# Reading a minibinder's interface, step by step

The target is an ArnR1-like winged helix-turn-helix domain-containing protein from a Candidatus Woesearchaeota archaeon. All structures and binding outcomes here come from computation, not experiment.

Target sequence: MKQRRSREEVIHDMLFAIQQKGGAIKPTHLLYKANLSHDALQRYLEDLIKAGLVAEEKVKGGRKNFVLQESGYHFLEQYKKFKEFSDAFGI

Starting minibinder: MIHIIAALLRVLRKRLGMMRRDGAGSLSRRQRRLLRAKLREIERTIRRSIRESSGEARRIFRAQQREFRALEAEILAGLDAVDN

The two are predicted to dock like this:
Amino acid sequence: MKQRRSREEVIHDMLFAIQQKGGAIKPTHLLYKANLSHDALQRYLEDLIKAGLVAEEKVKGGRKNFVLQESGYHFLEQYKKFKEFSDAFGI
Amino acid sequence: MIHIIAALLRVLRKRLGMMRRDGAGSLSRRQRRLLRAKLREIERTIRRSIRESSGEARRIFRAQQREFRALEAEILAGLDAVDN
């Protein structure tokens, strides 16, 4: 209940996971790292791709990776500023 | 940016609620100064987001701007009452 992540926190965790893998991540690893159901992951990914934070990249074997875009790195920087503000005022 | 601004608005709503219960004097002078500075920063961020967007995204940012302005006015009124 109070431990449930906010939408921006989920987005942060997804983008952070991609960043930690060097900017690209395979779908099964993102699913695990984001701690989401498969359906929730798909809904978030659709939104992130539409917003330009993440892109799909085809790799060998017909598989695809998710690649962090410049706006995705910017989101992570802005999220850090948000957390610093939130923490400074006890929220 | 829509989600970051939404999160900032949530923090401001919570901050305003705390000020209404406890008064703005529960914040130190430094904290009041930082809050004023952050309000200006959030205003600039929303204005830029409106300028750089169009369509549905711009409509959402404009709605966020309206909420921000209402919160800002109440927060500043509370801070001004303490700072004289």

The binder's first helix lies along a largely aromatic target surface. Binder H3 rests on target R7 and I11, and binder I4, A7, L8 and V11 cover target F75, Q78, Y79, F82, F85 and I91. Binder R10 forms a salt bridge with target E8, while a loop and the second helix reach target F85 and F89.

Each step mutates the template, the best design so far. Mutations always name binder residues.

## Step 1

Does A7->I/R10->N/M18->F retain, exceed or fall short of the template's modelled binding?

Prediction: It falls short.

In the first helix, A7 sits against target E8 and F82, R10 pairs with E8, and M18 grazes F89. The variant has no reliable pose. Crowding or the removed charge could be responsible.

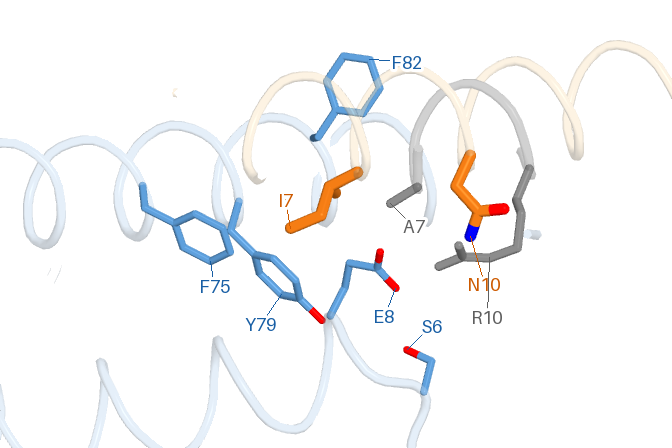
A7->I/R10->N near target E8 and F82, with old side chains gray, new ones orange and target residues blue. The close-ups each come from a single predicted structure, whose polar contacts are dashed; the text goes by what most predictions agree on, which may be fewer bonds.

## Step 2

Does H3->A/I4->M/A7->K reduce predicted affinity?

Prediction: Yes, it seems to fall sharply.

Three contact points in the first helix change together, including I4 against target F75, Q78 and Y79. The model cannot place the variant confidently, and no single mutation can be blamed.

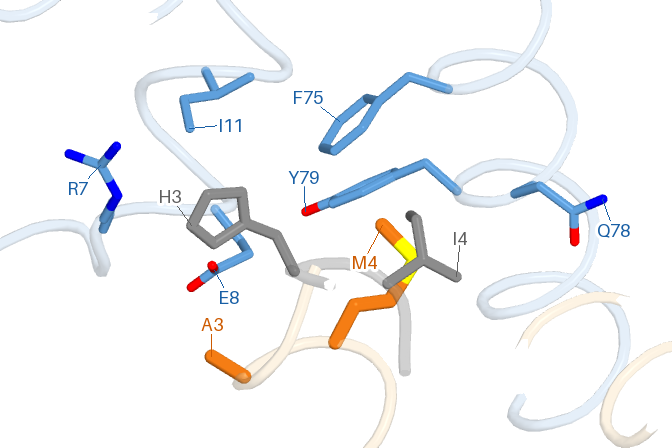
H3->A/I4->M near target R7, I11, F75 and Y79.

## Step 3

Does H3->F leave modelled binding better or worse?

Prediction: Much better.

Histidine touches target R7 and I11. Phenylalanine keeps I11 and reaches L48, A51, L53 and F75, a hydrophobic pocket that likely suits a nonpolar ring. Binder E41 also gains a salt bridge with target K81, while binder L12 loses its packing against F85. This becomes the template.

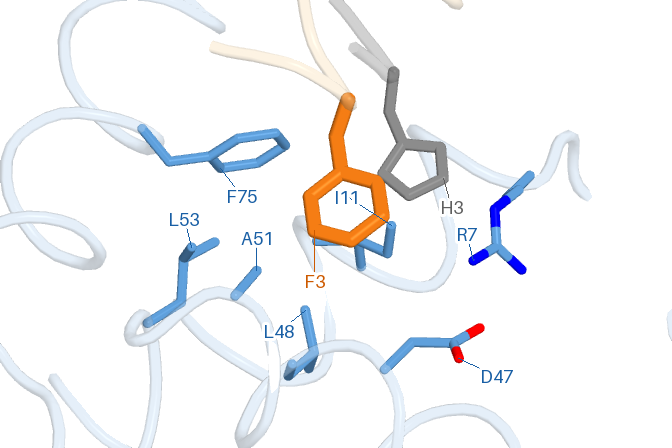
H3->F among target I11, L48, A51, L53 and F75.

## Step 4

With Q31->G, is binding predicted to drop?

Prediction: Yes, it drops.

Q31, in the second helix, only brushes target A88 and F89, and glycine still grazes F89. Binder R15 gains a hydrogen bond to F89's backbone, but the E41 salt bridge disappears. Glycine's flexibility may loosen the helix.

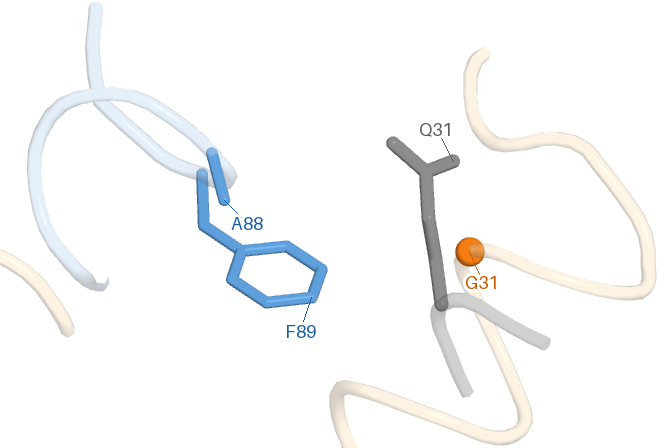
Q31->G beside target A88 and F89.

## Step 5

What should A7->S do to target engagement?

Prediction: Probably much weaker engagement.

Serine adds just a hydroxyl to the alanine lying against target E8 and F82, yet no dependable pose emerges. This spot may have little tolerance for extra size or polarity.

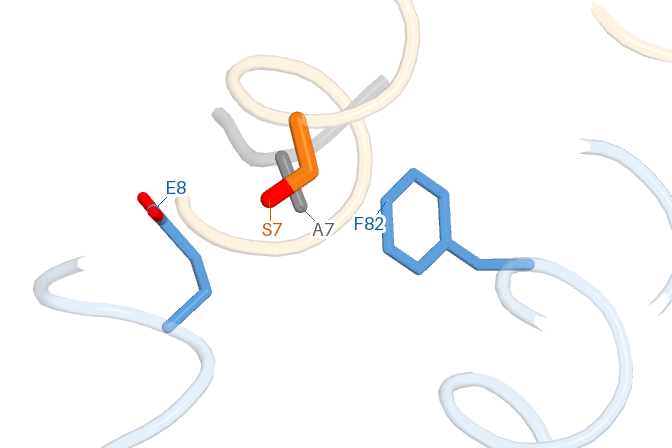
A7->S beside target E8 and F82.

## Step 6

Would K14->E make a poorer binder in the model?

Prediction: No, a better one.

Both side chains lie against target I91 from the first helix, and binder Q31 now settles onto F89. The contacts do not show why reversing the charge helps. E14 joins the template.

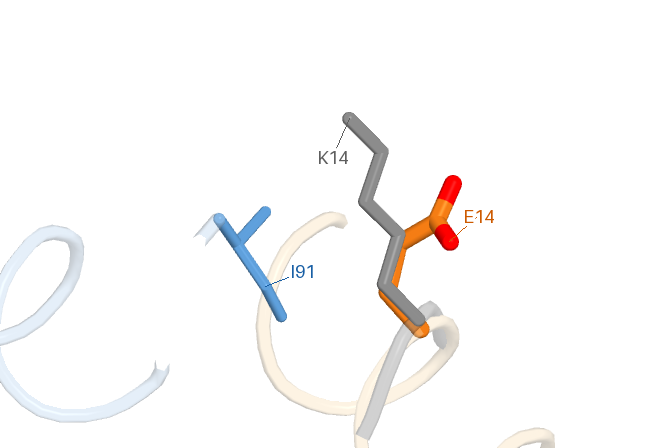
K14->E beside target I91.

## Step 7

Does F3->W/I4->R/R10->Y retain, exceed or fall short of the template's modelled binding?

Prediction: It falls far short.

The pocket ring grows, a charge faces target F75 and Y79, and target E8 loses its salt-bridge partner. Any of these could explain why the pose becomes uncertain.

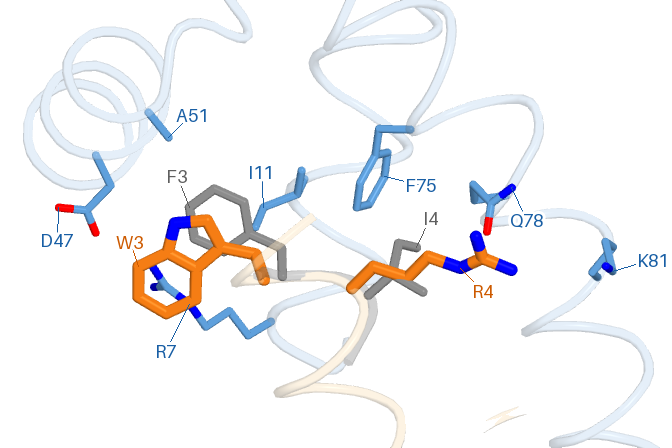
F3->W/I4->R, overlaid on the template's pose, near target I11, A51, F75 and Q78.

## Step 8

Does K38->V reduce predicted affinity?

Prediction: Yes, it seems to fall steeply.

Valine, like lysine, touches target F85 from the second helix. However, binder F3 loses target D47 and L48, and binder Q31 loses F89. The short, branched side chain may shift how the whole binder sits.

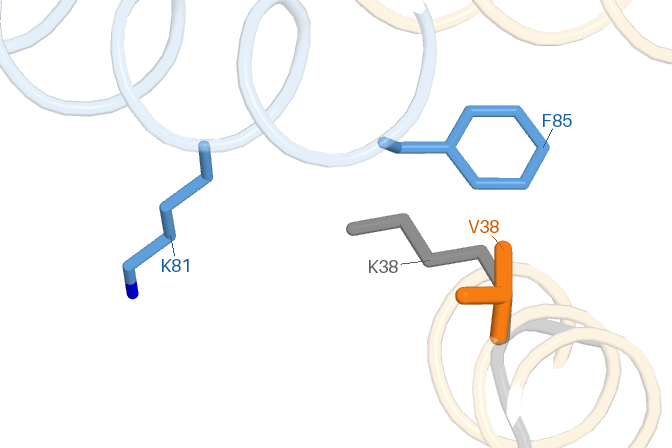
K38->V near target K81 and F85.

## Step 9

Does A7->L/L12->I/L27->E leave modelled binding better or worse?

Prediction: Far worse.

Position 7 grows, position 12 changes shape at the edge of target F85, and a charge replaces the loop leucine covering F89. Without a trustworthy pose, crowding and lost hydrophobic contact remain guesses.

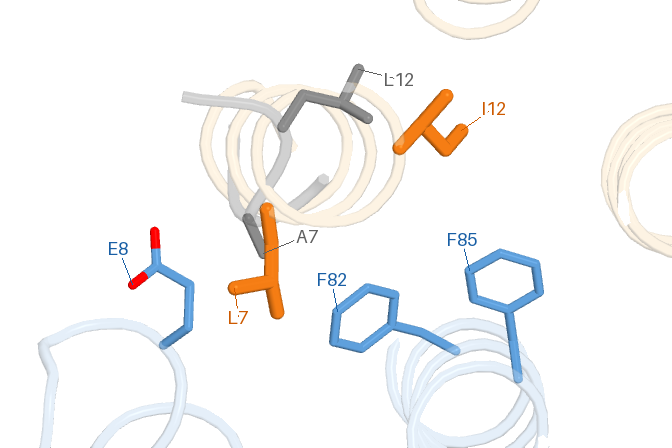
A7->L/L12->I near target E8, F82 and F85.

## Step 10

With I4->V/V11->M/M18->Y, is binding predicted to drop?

Prediction: Yes, by a lot.

In the template, I4 meets target F75, Q78 and Y79, V11 nestles among F82, F85 and I91, and M18 now touches I91. Resizing all three may spoil the first helix's fit, though the model gives no clear arrangement to inspect.

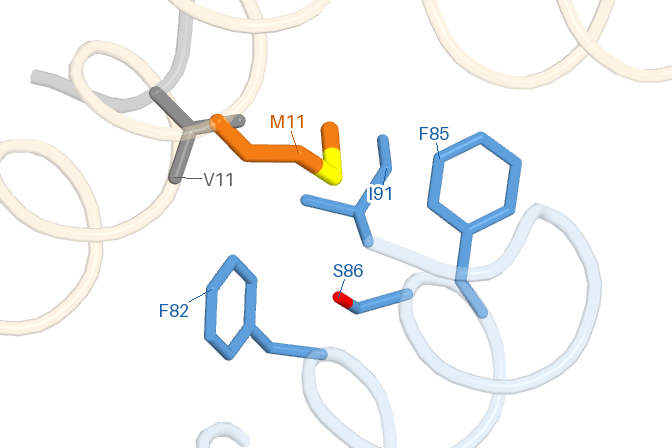
V11->M among target F82, F85, S86 and I91.

## Step 11

What should K38->F do to target engagement?

Prediction: Probably far weaker engagement.

A ring could in principle stack on target F85, but the variant finds no convincing placement. Lysine's flexible carbon chain and charged tip may suit this position better.

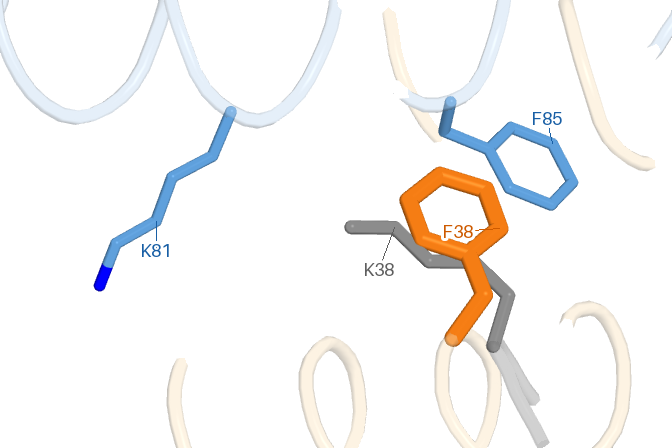
K38->F near target K81 and F85.

## Step 12

Would V11->L make a poorer binder in the model?

Prediction: Yes, a much poorer one.

Leucine keeps target F85 and I91 but trades F82 for S86. Binder F3 loses D47, binder Q31 loses F89, and the E41 salt bridge breaks. One extra carbon seems enough to disturb the fit.

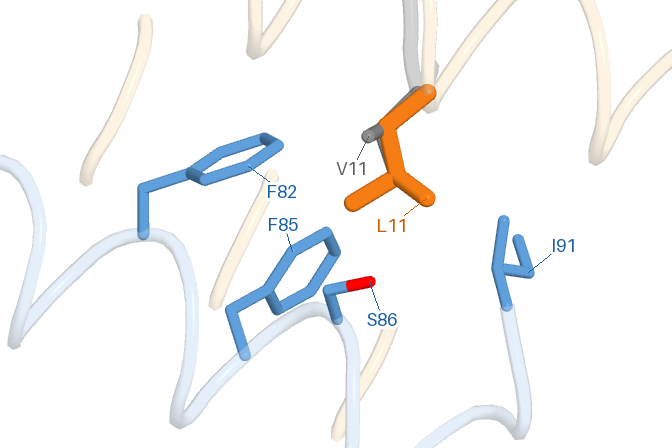
V11->L among target F82, F85, S86 and I91.

## Step 13

Does F3->L/A7->L/L12->V retain, exceed or fall short of the template's modelled binding?

Prediction: It falls far below it.

The pocket loses its aromatic ring, position 7 gains bulk against target F82, and position 12 shrinks beside F85. The resulting pose is too uncertain to separate their effects.

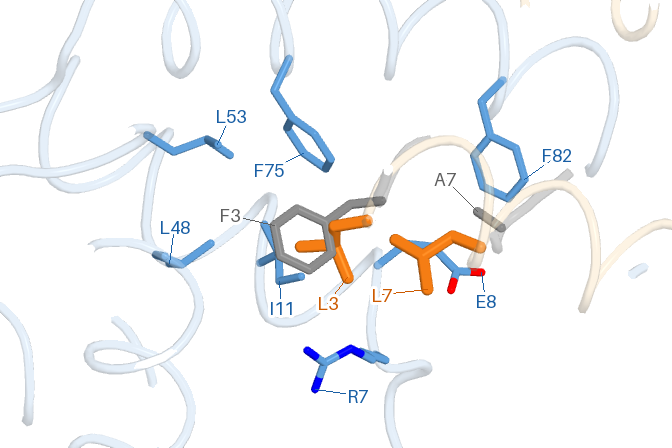
F3->L/A7->L, overlaid on the template's pose, near target I11, L48, F75 and F82.

## Step 14

Does R15->I/L27->F/E67->T reduce predicted affinity?

Prediction: No, it seems to rise greatly.

In the first helix, R15 touches target F89, whereas isoleucine contacts both F85 and F89. The loop's F27 keeps leucine's contact with F89, and binder L12 regains F85. Position 67, in the third helix, makes no stable contact either way. Fuller hydrophobic cover of the two rings is a plausible cause, but no mutation is tested alone. All three enter the template.

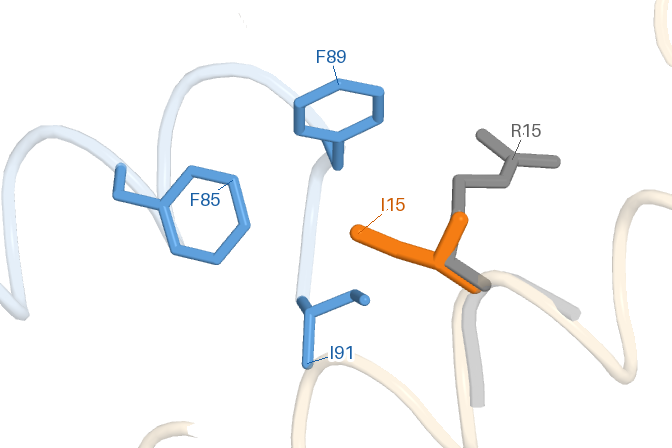
R15->I near target F85, F89 and I91.

## Step 15

Does A7->K leave modelled binding better or worse?

Prediction: Much worse.

Lysine still touches target E8 and F82 but forms no salt bridge. Binder F3 gains E8 and loses L48, A51 and L53, suggesting that the longer side chain levers the ring out of its pocket.

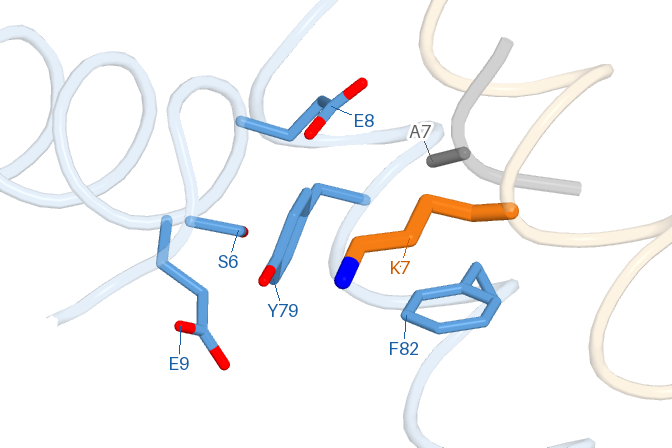
A7->K near target E8, Y79 and F82.

## Step 16

With K38->Y, is binding predicted to drop?

Prediction: Yes, it declines.

Tyrosine preserves the contact with target F85, but binder L34 slips off F89. As with valine and phenylalanine, lysine's flexibility or charge may be missed.

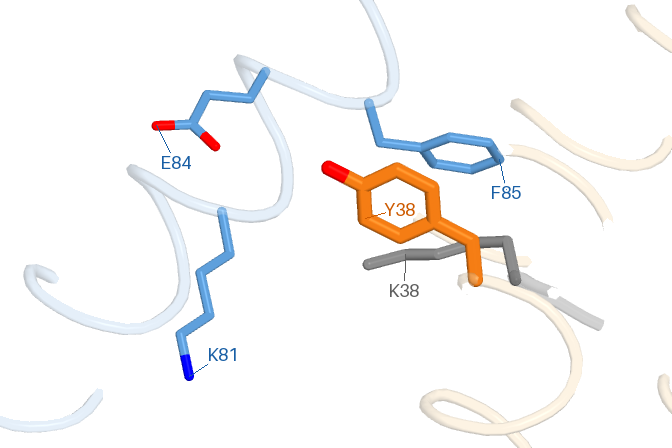
K38->Y near target K81, E84 and F85.

## Step 17

What should A7->W do to target engagement?

Prediction: Probably much weaker engagement.

Tryptophan adds target Y79 and K83 to alanine's partners, and binder R10, L34 and E41 find new contacts. Yet binder L8 loses F85, V11 loses F82 and M18 loses I91. The bulky ring apparently gains its contacts at the expense of the helix's close fit.

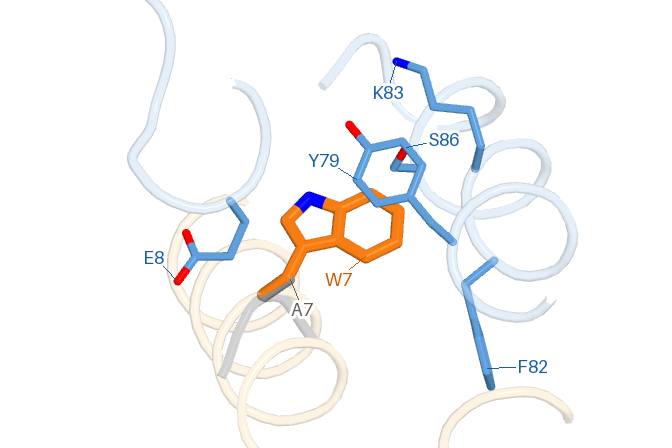
A7->W among target E8, Y79, F82 and K83.

## What this target wants

The best design comes from step 14 and carries H3->F/K14->E/R15->I/L27->F/E67->T. It has a confidently modelled interface and is predicted to bind far better than the start.

Final sequence: MIFIIAALLRVLREILGMMRRDGAGSFSRRQRRLLRAKLREIERTIRRSIRESSGEARRIFRAQQRTFRALEAEILAGLDAVDN

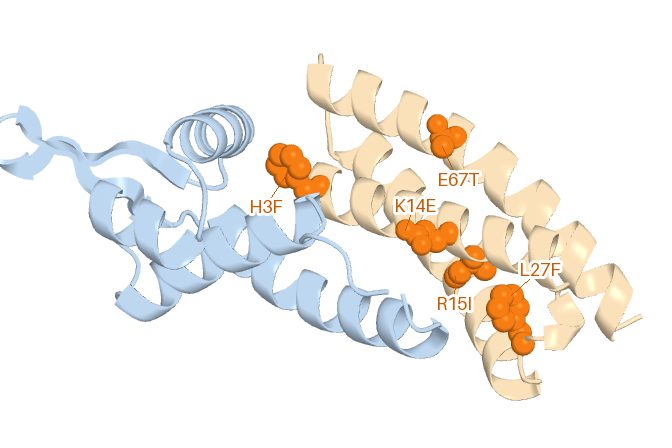
The final complex, with the target pale blue, the binder pale orange and side chains differing from the start as orange spheres.

The predictions favor a closely fitted, hydrophobic first helix. Phenylalanine at binder position 3 fills the pocket lined by target I11, L48, A51, L53 and F75. Binder I4, L8 and V11 follow the aromatic surface from F75 to F85, with A7 small and nonpolar between them. Binder I15 and F27, favored as part of a group, cover target F89, and I15 also reaches F85.

At the edges, the predictions favor glutamate over lysine at binder position 14, and lysine at 38. R10 retains its salt bridge with target E8, though its value is never tested alone.

They disfavor anything larger or more polar at position 7, leucine at 11, glycine at 31, and valine or aromatic rings at 38. New contacts seem worthwhile only when the rest of the binder stays seated.